The starting design is a nanobody that sits against the helices of a DUF5133 domain-containing protein from an unclassified Streptomyces.

Target: MLHPTPGDLRAALSCYADAVIEDERHSTPDTVRRREDTAYTLCVMTGVNEVRQALHTADTLLRTGAPKVTTLPKGGRRSAPTRPKRTDTAAV

Starting nanobody: EVQLLESGGGEVQPGGSLRLSCAASGFTFGIAFMSWYRQAPGKQREWVSTIILGDYTKYAESVKGRFTISRDNAKNTLYLQMSSLRAEDTAVYYCATLVFYDEGGYTRERTYWGQGTLVTVKP

Co-folded model of the target and the binder:
């Protein structure tokens, strides 16, 4: 698997940030889906299965310029953020 | 416990400058999404600026070139340097951060907000 370039990672982070900003501003089914889709892209790109780990991995890669810290293991791992998003404070 | 405490608001003349600070604790500061929002009286809250991963920044068009977001990870502090202030910049400014936590075996996200600091730009 080719390593993501710093430009690719920054673009994916920008898309995720935009999706989060819009979903926090005014949440709709479309903004929720966009947020989930951009989080999934980060997970795939960084080789992890949740967005928290994906952000941590992206930070490491961007600070050092190093190759991806982990590769996806063969079989058995889910790589997508799969839960319906609920926040107790999101709507205000 | 996530805590955000804003400071640095006040009254300034048009064209003036202020630096807002947001002291943060209770989460991993270096990878957090941190933002500034503002709300003028009688208006909806609007996004101002976001910083991700220490050095990637985004700005609303209305503040580009006048405001600079930054953070100091050693001090766990987010900043907003505001310059060339205008009357329309008058608002309560809030810092916000996206924090991840575990609930019921699932990872969830939540945005936490500070109490706000008032910036008044006199006519």
């Amino acid at each position: 698997m080719l390593h993501p370039t710093p430009g690719d990672l920054r673009a994916a982070l920008s898309c995720y940030a935009d999706a989060v900003i819009e979903d926090e501003r005014h949440s709709t089914p479309d903004t929720v889906r966009r947020r989930e889709d951009t989080a999934y892209t980060l997970c795939v790109m960084t080789g992890v299965n949740e967005v928290r780990q994906a952000l941590h991995t992206a930070d490491t890669l961007l600070r050092t310029g190093a190759p991806k810290v982990t590769t996806l293991p063969k079989g058995g791992r889910r790589s997508a953020p799969t839960r319906p998003k609920r926040t107790d404070t999101a709507a205000v | 416990e996530v805590q955000l405490l804003e400071s640095g608001g006040g009254e300034v003349q048009p064209g003036g400058s202020l630096r807002l600070s947001c002291a943060a604790s209770g989460f991993t500061f270096g990878i957090a999404f941190m933002s500034w929002y503002r709300q003028a009286p009688g208006k909806q809250r609007e996004w101002v600026s976001t910083i991700i991963l220490g050095d990637y920044t985004k700005y609303a068009e209305s503040v580009k070139g006048r405001f600079t977001i930054s953070r100091d990870n050693a001090k766990n502090t987010l900043y907003l340097q505001m310059s060339s202030l205008r009357a329309e910049d008058t608002a309560v400014y809030y810092c916000a951060t996206l924090v991840f936590y575990d609930e019921g075996g699932y990872t969830r996200e939540r945005t936490y907000w500070g109490q706000g600091t008032l910036v008044t730009v006199k006519p």

All structures and binding outcomes here are computed predictions, not measurements. Numbering runs sequentially along each chain, without an antibody scheme.

The binder's Phe33 in CDR1, Trp47 in the framework, and Ile52 and Leu53 in CDR2 cover a largely nonpolar target surface including Leu13, Tyr16, Ala17 and Ile21. In CDR3, Phe100 rests against target Val51, Arg52 and Leu55. Binder Lys58, Asp102 and Glu109 form salt bridges with target Asp18, Arg52 and Arg35, respectively.

## Round 1

Q: Is the variant with leucine in place of Phe33 expected to keep, gain or lose binding?

A: It is likely to gain binding, and is carried forward. Leucine retains the contacts with target Tyr16 and Ala17 and also reaches Val20, perhaps fitting this patch better than a flat ring.

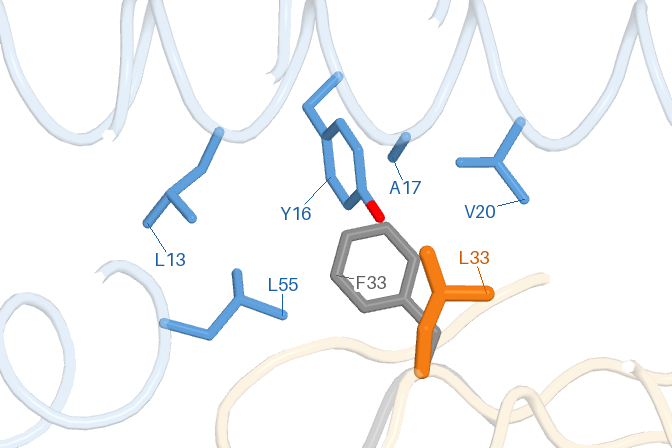
Leucine (orange) in place of Phe33 (gray), with target Tyr16, Ala17 and Val20 (blue). Throughout, dashed lines are the polar contacts of just the one model drawn; the text follows the consensus of the predictions, so the two can differ.

## Round 2

Q: With phenylalanine in place of Ala32 and isoleucine in place of Tyr56, should we expect improvement?

A: Yes, a large improvement is expected, and both mutations stay. Phe32 meets target Leu55 and His56, where alanine has no lasting contact. Tyr56 by now rests only on target Arg10, while isoleucine also covers Leu13 and Ser14. The binder shifts, and its gains include a salt bridge from Asp55 to target Arg10. Added nonpolar packing plausibly helps, but neither mutation can be credited alone.

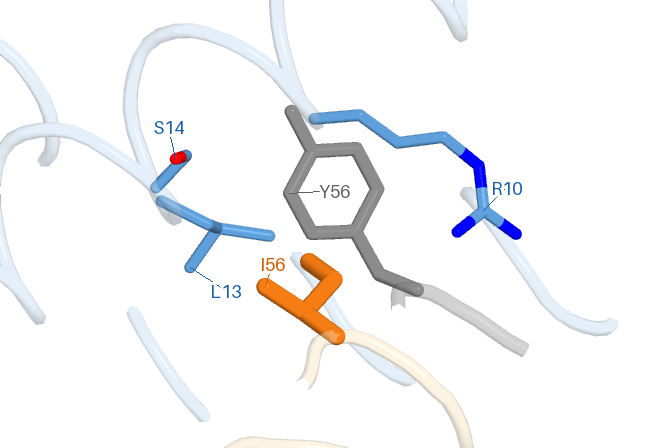
Isoleucine in place of Tyr56, with target Arg10, Leu13 and Ser14.

## Round 3

Q: What is the expected outcome of aspartate in place of Tyr106 and glutamine in place of Thr111?

A: Probably unchanged binding, so neither is kept. Asp106 only grazes target Arg83. Gln111 still lies against target Glu24 but loses threonine's hydrogen bond, suggesting that bond is dispensable.

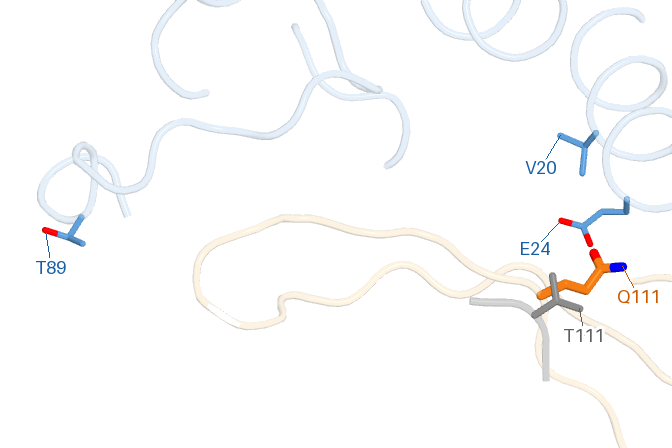
Glutamine in place of Thr111, with target Val20 and Glu24.

## Round 4

Q: Can the variant with lysine in place of Arg110 out-bind the best design so far?

A: No, it is predicted to tie, and is set aside. Arginine only brushes target Asp88 and Ala90, so little seems lost when lysine makes no lasting contact.

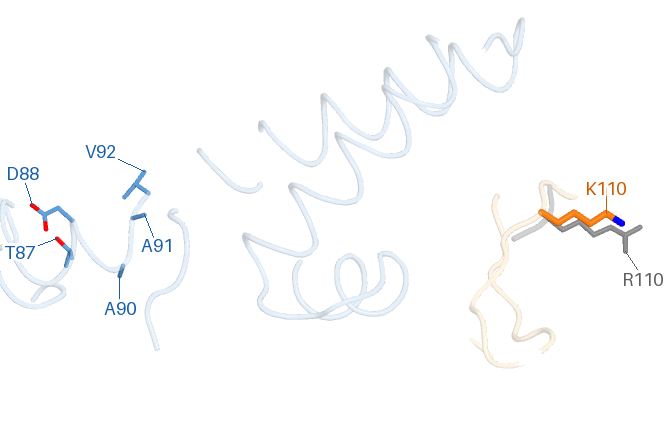
Lysine in place of Arg110, with target Asp88 and Ala90.

## Round 5

Q: Do tyrosine in place of Phe32 and proline in place of Tyr106 damage binding?

A: They don't; predicted binding is stable, and neither is kept. Tyr32 preserves the ring's packing, reaches target Arg52 and hydrogen-bonds to target His56, while position 106 stays off the interface. The binder shifts and loses its salt bridge to target Arg10, possibly offsetting the gains.

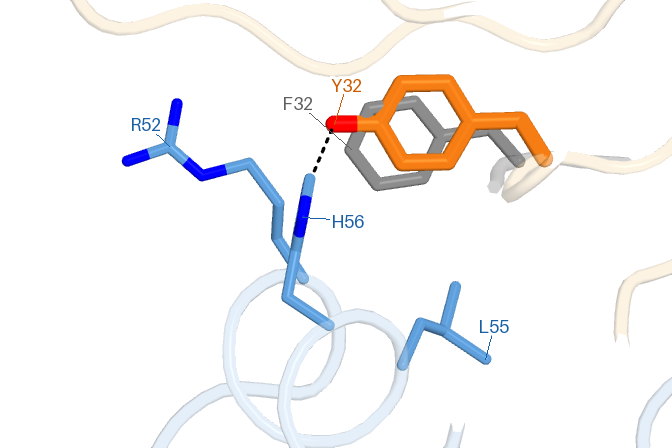
Tyrosine in place of Phe32, with target Arg52, Leu55 and His56.

## Round 6

Q: Do phenylalanine in place of Leu53 and leucine in place of Thr107 reduce affinity?

A: Yes, they reduce predicted affinity and are dropped. Phe53 adds contacts with target Leu55 and Leu62, but Leu107 cannot make threonine's hydrogen bond to target Glu50. The binder moves, and its Trp47, Ile52 and Ile56 each lose some packing. Either the bulkier ring or the missing bond could be responsible.

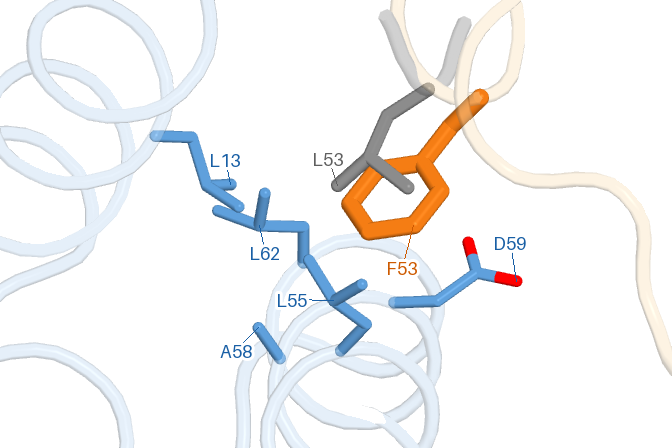
Phenylalanine in place of Leu53, with target Leu13, Leu55 and Leu62.

## Round 7

Q: Would valine in place of Leu33 keep, gain or lose binding?

A: It is likely to lose binding, so leucine stays. Valine gives up target Ala17 and Val20 and merely grazes Tyr16, which binder Ile52 no longer touches. It appears too short for this patch.

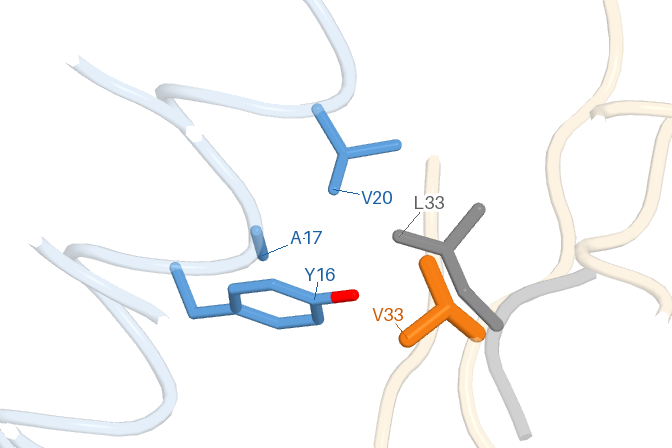
Valine in place of Leu33, with target Tyr16, Ala17 and Val20.

## Round 8

Q: If we introduce valine in place of Phe100 and aspartate in place of Thr111, should the binder improve?

A: No, expect a steep decline; both are dropped. Val100 only skims the target's Val51 and Arg52 and misses Leu55. Asp111 trades a hydrogen bond for a negative charge beside target Glu24, and binder Asp102 ends up near target Glu50. Lost packing and charge repulsion may both contribute.

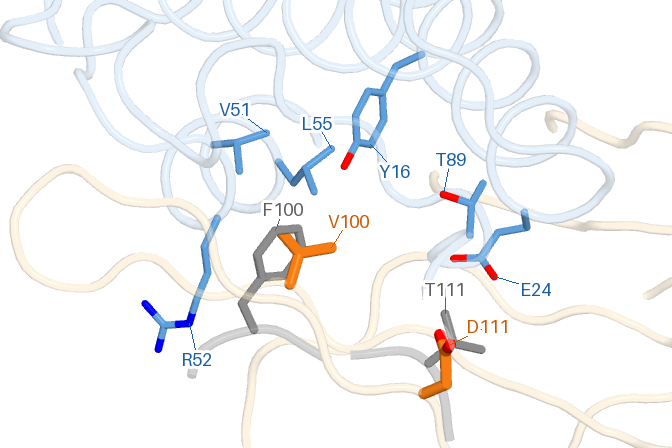
Valine in place of Phe100 and aspartate in place of Thr111, with target Glu24, Val51, Arg52 and Leu55.

## Round 9

Q: What is the expected outcome of glutamate in place of Gly54?

A: Probably improved binding, making this the best design so far. The binder settles differently, but neither residue at this CDR2 position holds a contact with the target, so the contacts do not explain the gain.

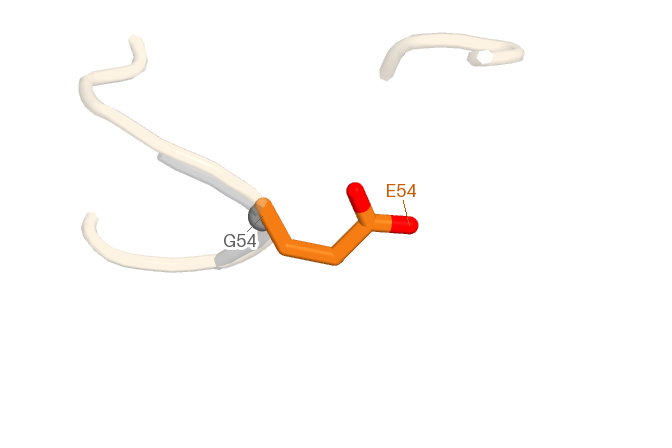
Glutamate in place of Gly54, with no target residue near enough to draw.

## Round 10

Q: With asparagine in place of Ile56 and glutamine in place of Gly105, can the binder beat the best design so far?

A: No, it is predicted to fall far short, and both are dropped. Asn56 hydrogen-bonds to target Arg10 but leaves target Leu13 and Ser14, and the shifted binder loses packing from Trp47, Thr50 and Lys58. Position 105 stays off the interface, making lost nonpolar contact at 56 the likelier cause.

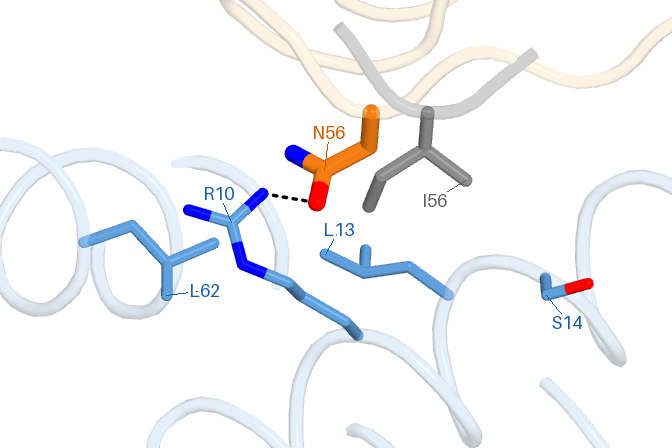
Asparagine in place of Ile56, with target Arg10, Leu13 and Ser14.

## Round 11

Q: Does histidine in place of Asp102 damage binding?

A: It doesn't; modelled binding is stable, and aspartate stays. The binder shifts and the salt bridge to target Arg52 disappears, which suggests that this pair contributes little.

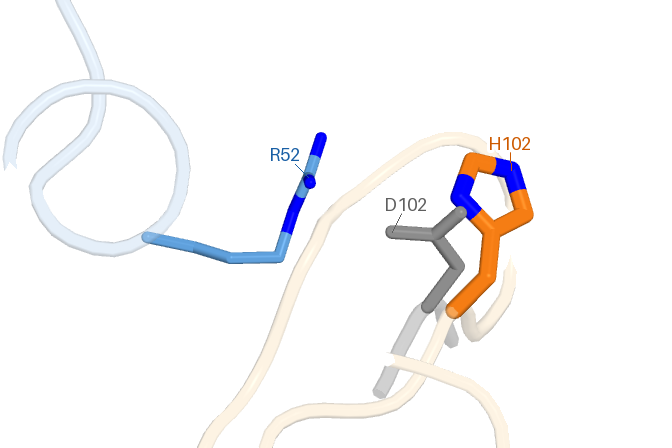
Histidine in place of Asp102, with target Arg52.

## Round 12

Q: Do valine in place of Leu33 and valine in place of Ile56 reduce affinity?

A: Yes, computed affinity falls, and neither is kept. Val56 touches the same target residues as isoleucine, whereas Val33 again loses target Ala17 and Val20. Since Val33 alone sets the design back in round 7, it is the likelier cause.

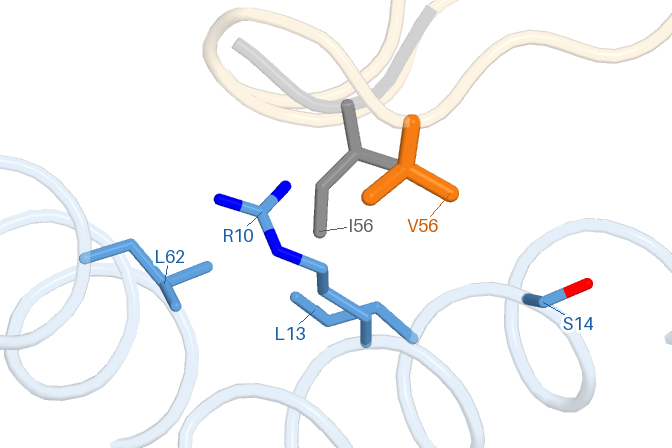
Valine in place of Ile56, with target Arg10, Leu13 and Ser14.

## Round 13

Q: Would tyrosine in place of Phe29 and serine in place of Thr107 keep, gain or lose binding?

A: They are likely to keep it, and are not adopted. Tyr29 leans on target Arg52 as phenylalanine does. Ser107 loses the hydrogen bonds to target Glu50 and Arg52, apparently at little cost.

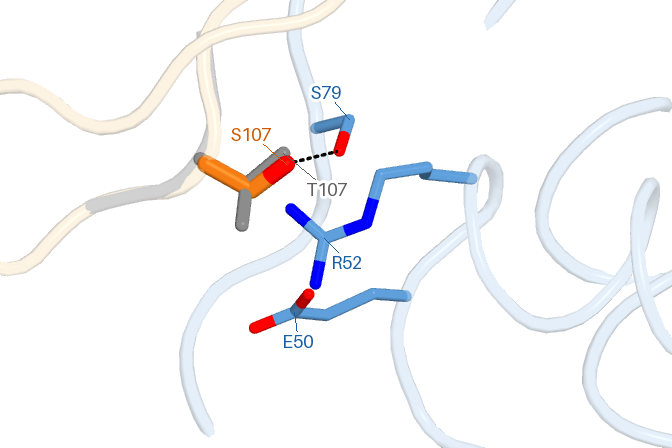
Serine in place of Thr107, with target Glu50 and Arg52 and the old binder overlaid on the new pose.

## Round 14

Q: Should we expect leucine in place of Lys58 to improve the binder?

A: No, expect no meaningful change; lysine stays. Leucine forfeits the hydrogen bond to target Ser14 and the salt bridge to target Asp18, but still lies against target Ala17 and Asp18. That packing may be enough.

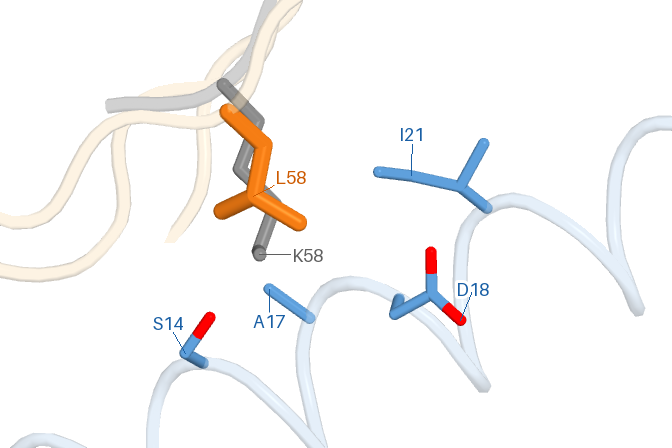
Leucine in place of Lys58, with target Ser14, Ala17 and Asp18.

## Round 15

Q: What is the expected outcome of glutamate in place of Phe100?

A: Probably diminished binding, so phenylalanine stays. Packing against target Val51, Arg52 and Leu55 gives way to a hydrogen bond with that arginine's backbone, and binder Asp102 moves near the like-charged target Glu50. An acid seems poorly suited to this partly nonpolar spot.

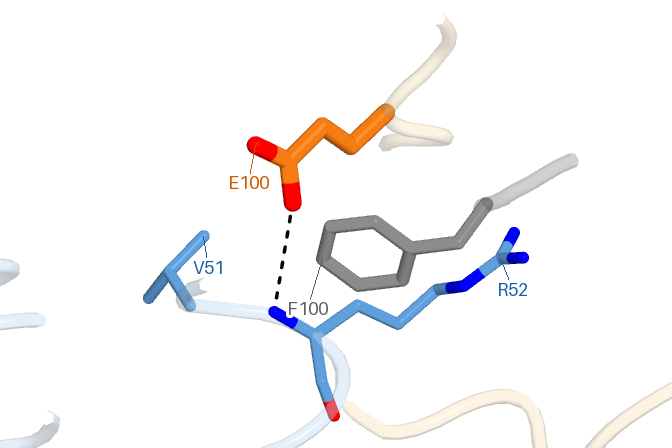
Glutamate in place of Phe100, with target Val51 and Arg52 and the old binder overlaid on the new pose.

## Round 16

Q: Can the variant with proline in place of Phe100 and tryptophan in place of Tyr106 out-bind the best design so far?

A: No, a tie is predicted, and neither is kept. Pro100 touches only target Arg52, and Trp106 makes no lasting contact. The binder shifts so that its Gly30 and Phe32 also engage that arginine, which may compensate for the missing ring.

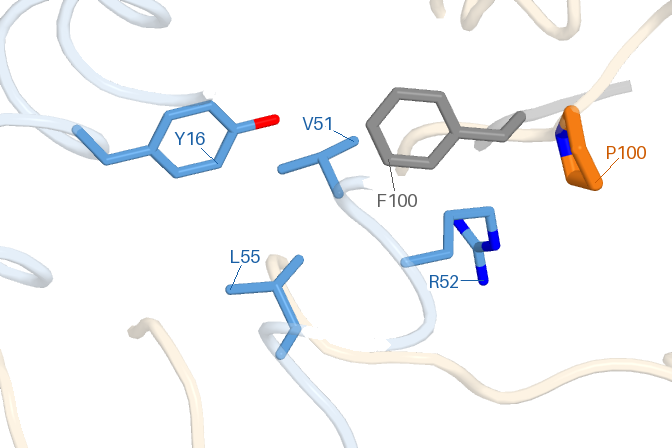
Proline in place of Phe100, with target Val51, Arg52 and Leu55.

## Round 17

Q: Do proline in place of Phe29 and tryptophan in place of Tyr101 damage binding?

A: They don't; predicted binding holds steady, and neither is adopted. Pro29 lets go of target Arg52, while Trp101 gains only a glancing touch on target Arg52 and Asp88. Both positions look peripheral.

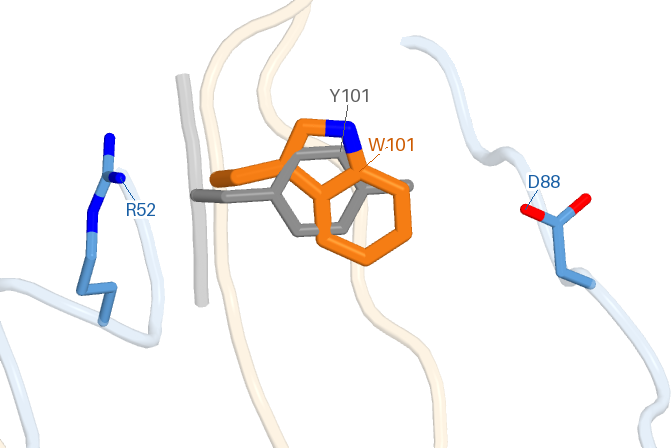
Tryptophan in place of Tyr101, with target Arg52 and Asp88 and the old binder overlaid on the new pose.

## Round 18

Q: Do asparagine in place of Ile56 and asparagine in place of Thr107 reduce affinity?

A: Yes, they lower predicted affinity and are dropped. Asn56 swaps its predecessor's packing for a hydrogen bond to target Arg10, and Asn107 loses the bonds to target Glu50 and Arg52. Round 13 tolerates the latter loss, which points toward position 56 without isolating it.

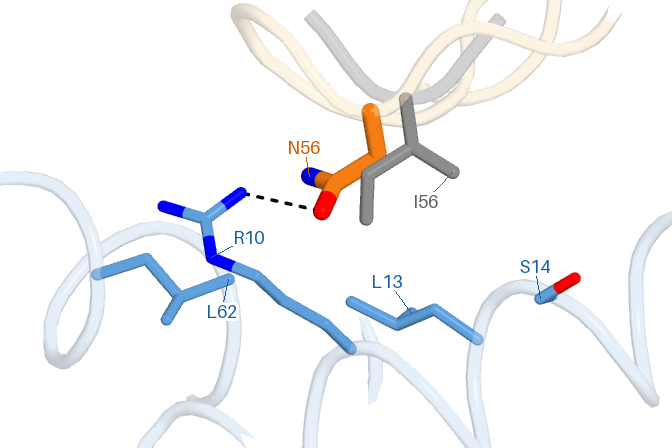
Asparagine in place of Ile56, with target Arg10, Leu13 and Ser14.

## Round 19

Q: Is the variant with glutamine in place of Phe29 and tyrosine in place of Leu53 expected to keep, gain or lose binding?

A: It is likely to lose a great deal, and is set aside. Gln29 only grazes target Arg52. Tyr53 hydrogen-bonds to the backbone of target Leu55 but leaves target Ala58, and the binder's Leu33, Ile52 and Lys58 lose packing as it shifts. Together with round 6, this hints that a ring at 53 unseats other contacts.

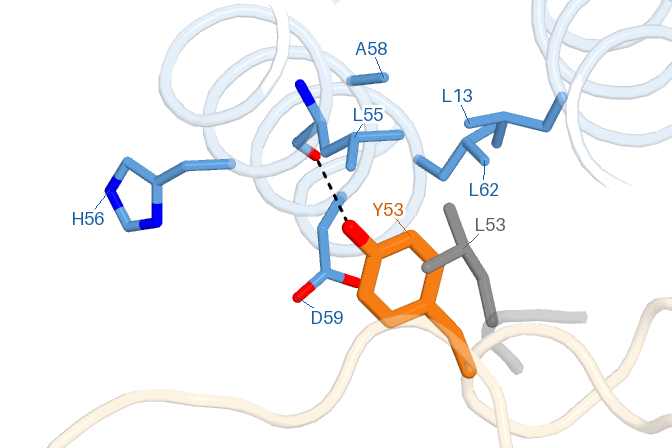
Tyrosine in place of Leu53, with target Leu13, Leu55, Ala58 and Asp59.

## What this target wants

The best design overall comes from round 9 and carries Phe32, Leu33, Glu54 and Ile56. It is predicted to bind far better than the start, with a confidently modelled interface.

Final sequence: EVQLLESGGGEVQPGGSLRLSCAASGFTFGIFLMSWYRQAPGKQREWVSTIILEDITKYAESVKGRFTISRDNAKNTLYLQMSSLRAEDTAVYYCATLVFYDEGGYTRERTYWGQGTLVTVKP

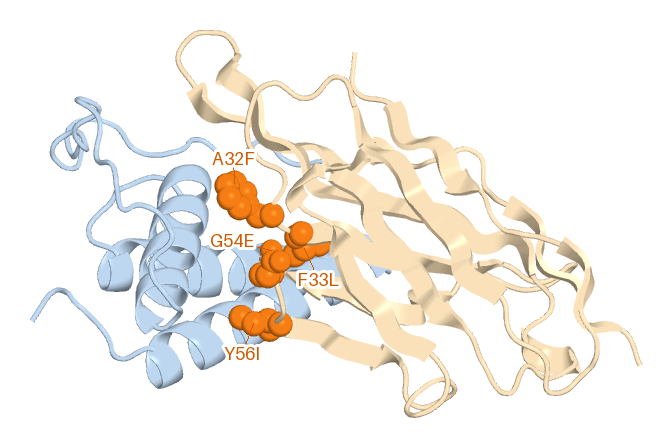
The final complex, with the target pale blue, the binder pale orange and side chains that differ from the start as orange spheres.

The predictions favor well-sized nonpolar side chains against the target's helices. Binder position 33 does best with leucine over target Ala17 and Val20, ahead of both phenylalanine and valine. Paired mutations also point to an aromatic ring at 32 against target Leu55 and His56, and to leucine at 53 and isoleucine at 56 around target Leu13. Phenylalanine suits position 100, although one proline variant matches it. Glutamate is favored over glycine at 54, for reasons the contacts do not reveal.

The polar contacts of binder positions 58, 102, 107 and 111 each appear replaceable. The predictions argue against valine at 33 and glutamate at 100 and, less certainly, against rings at 53, asparagine at 56, and valine at 100 combined with an acid at 111 beside target Glu24.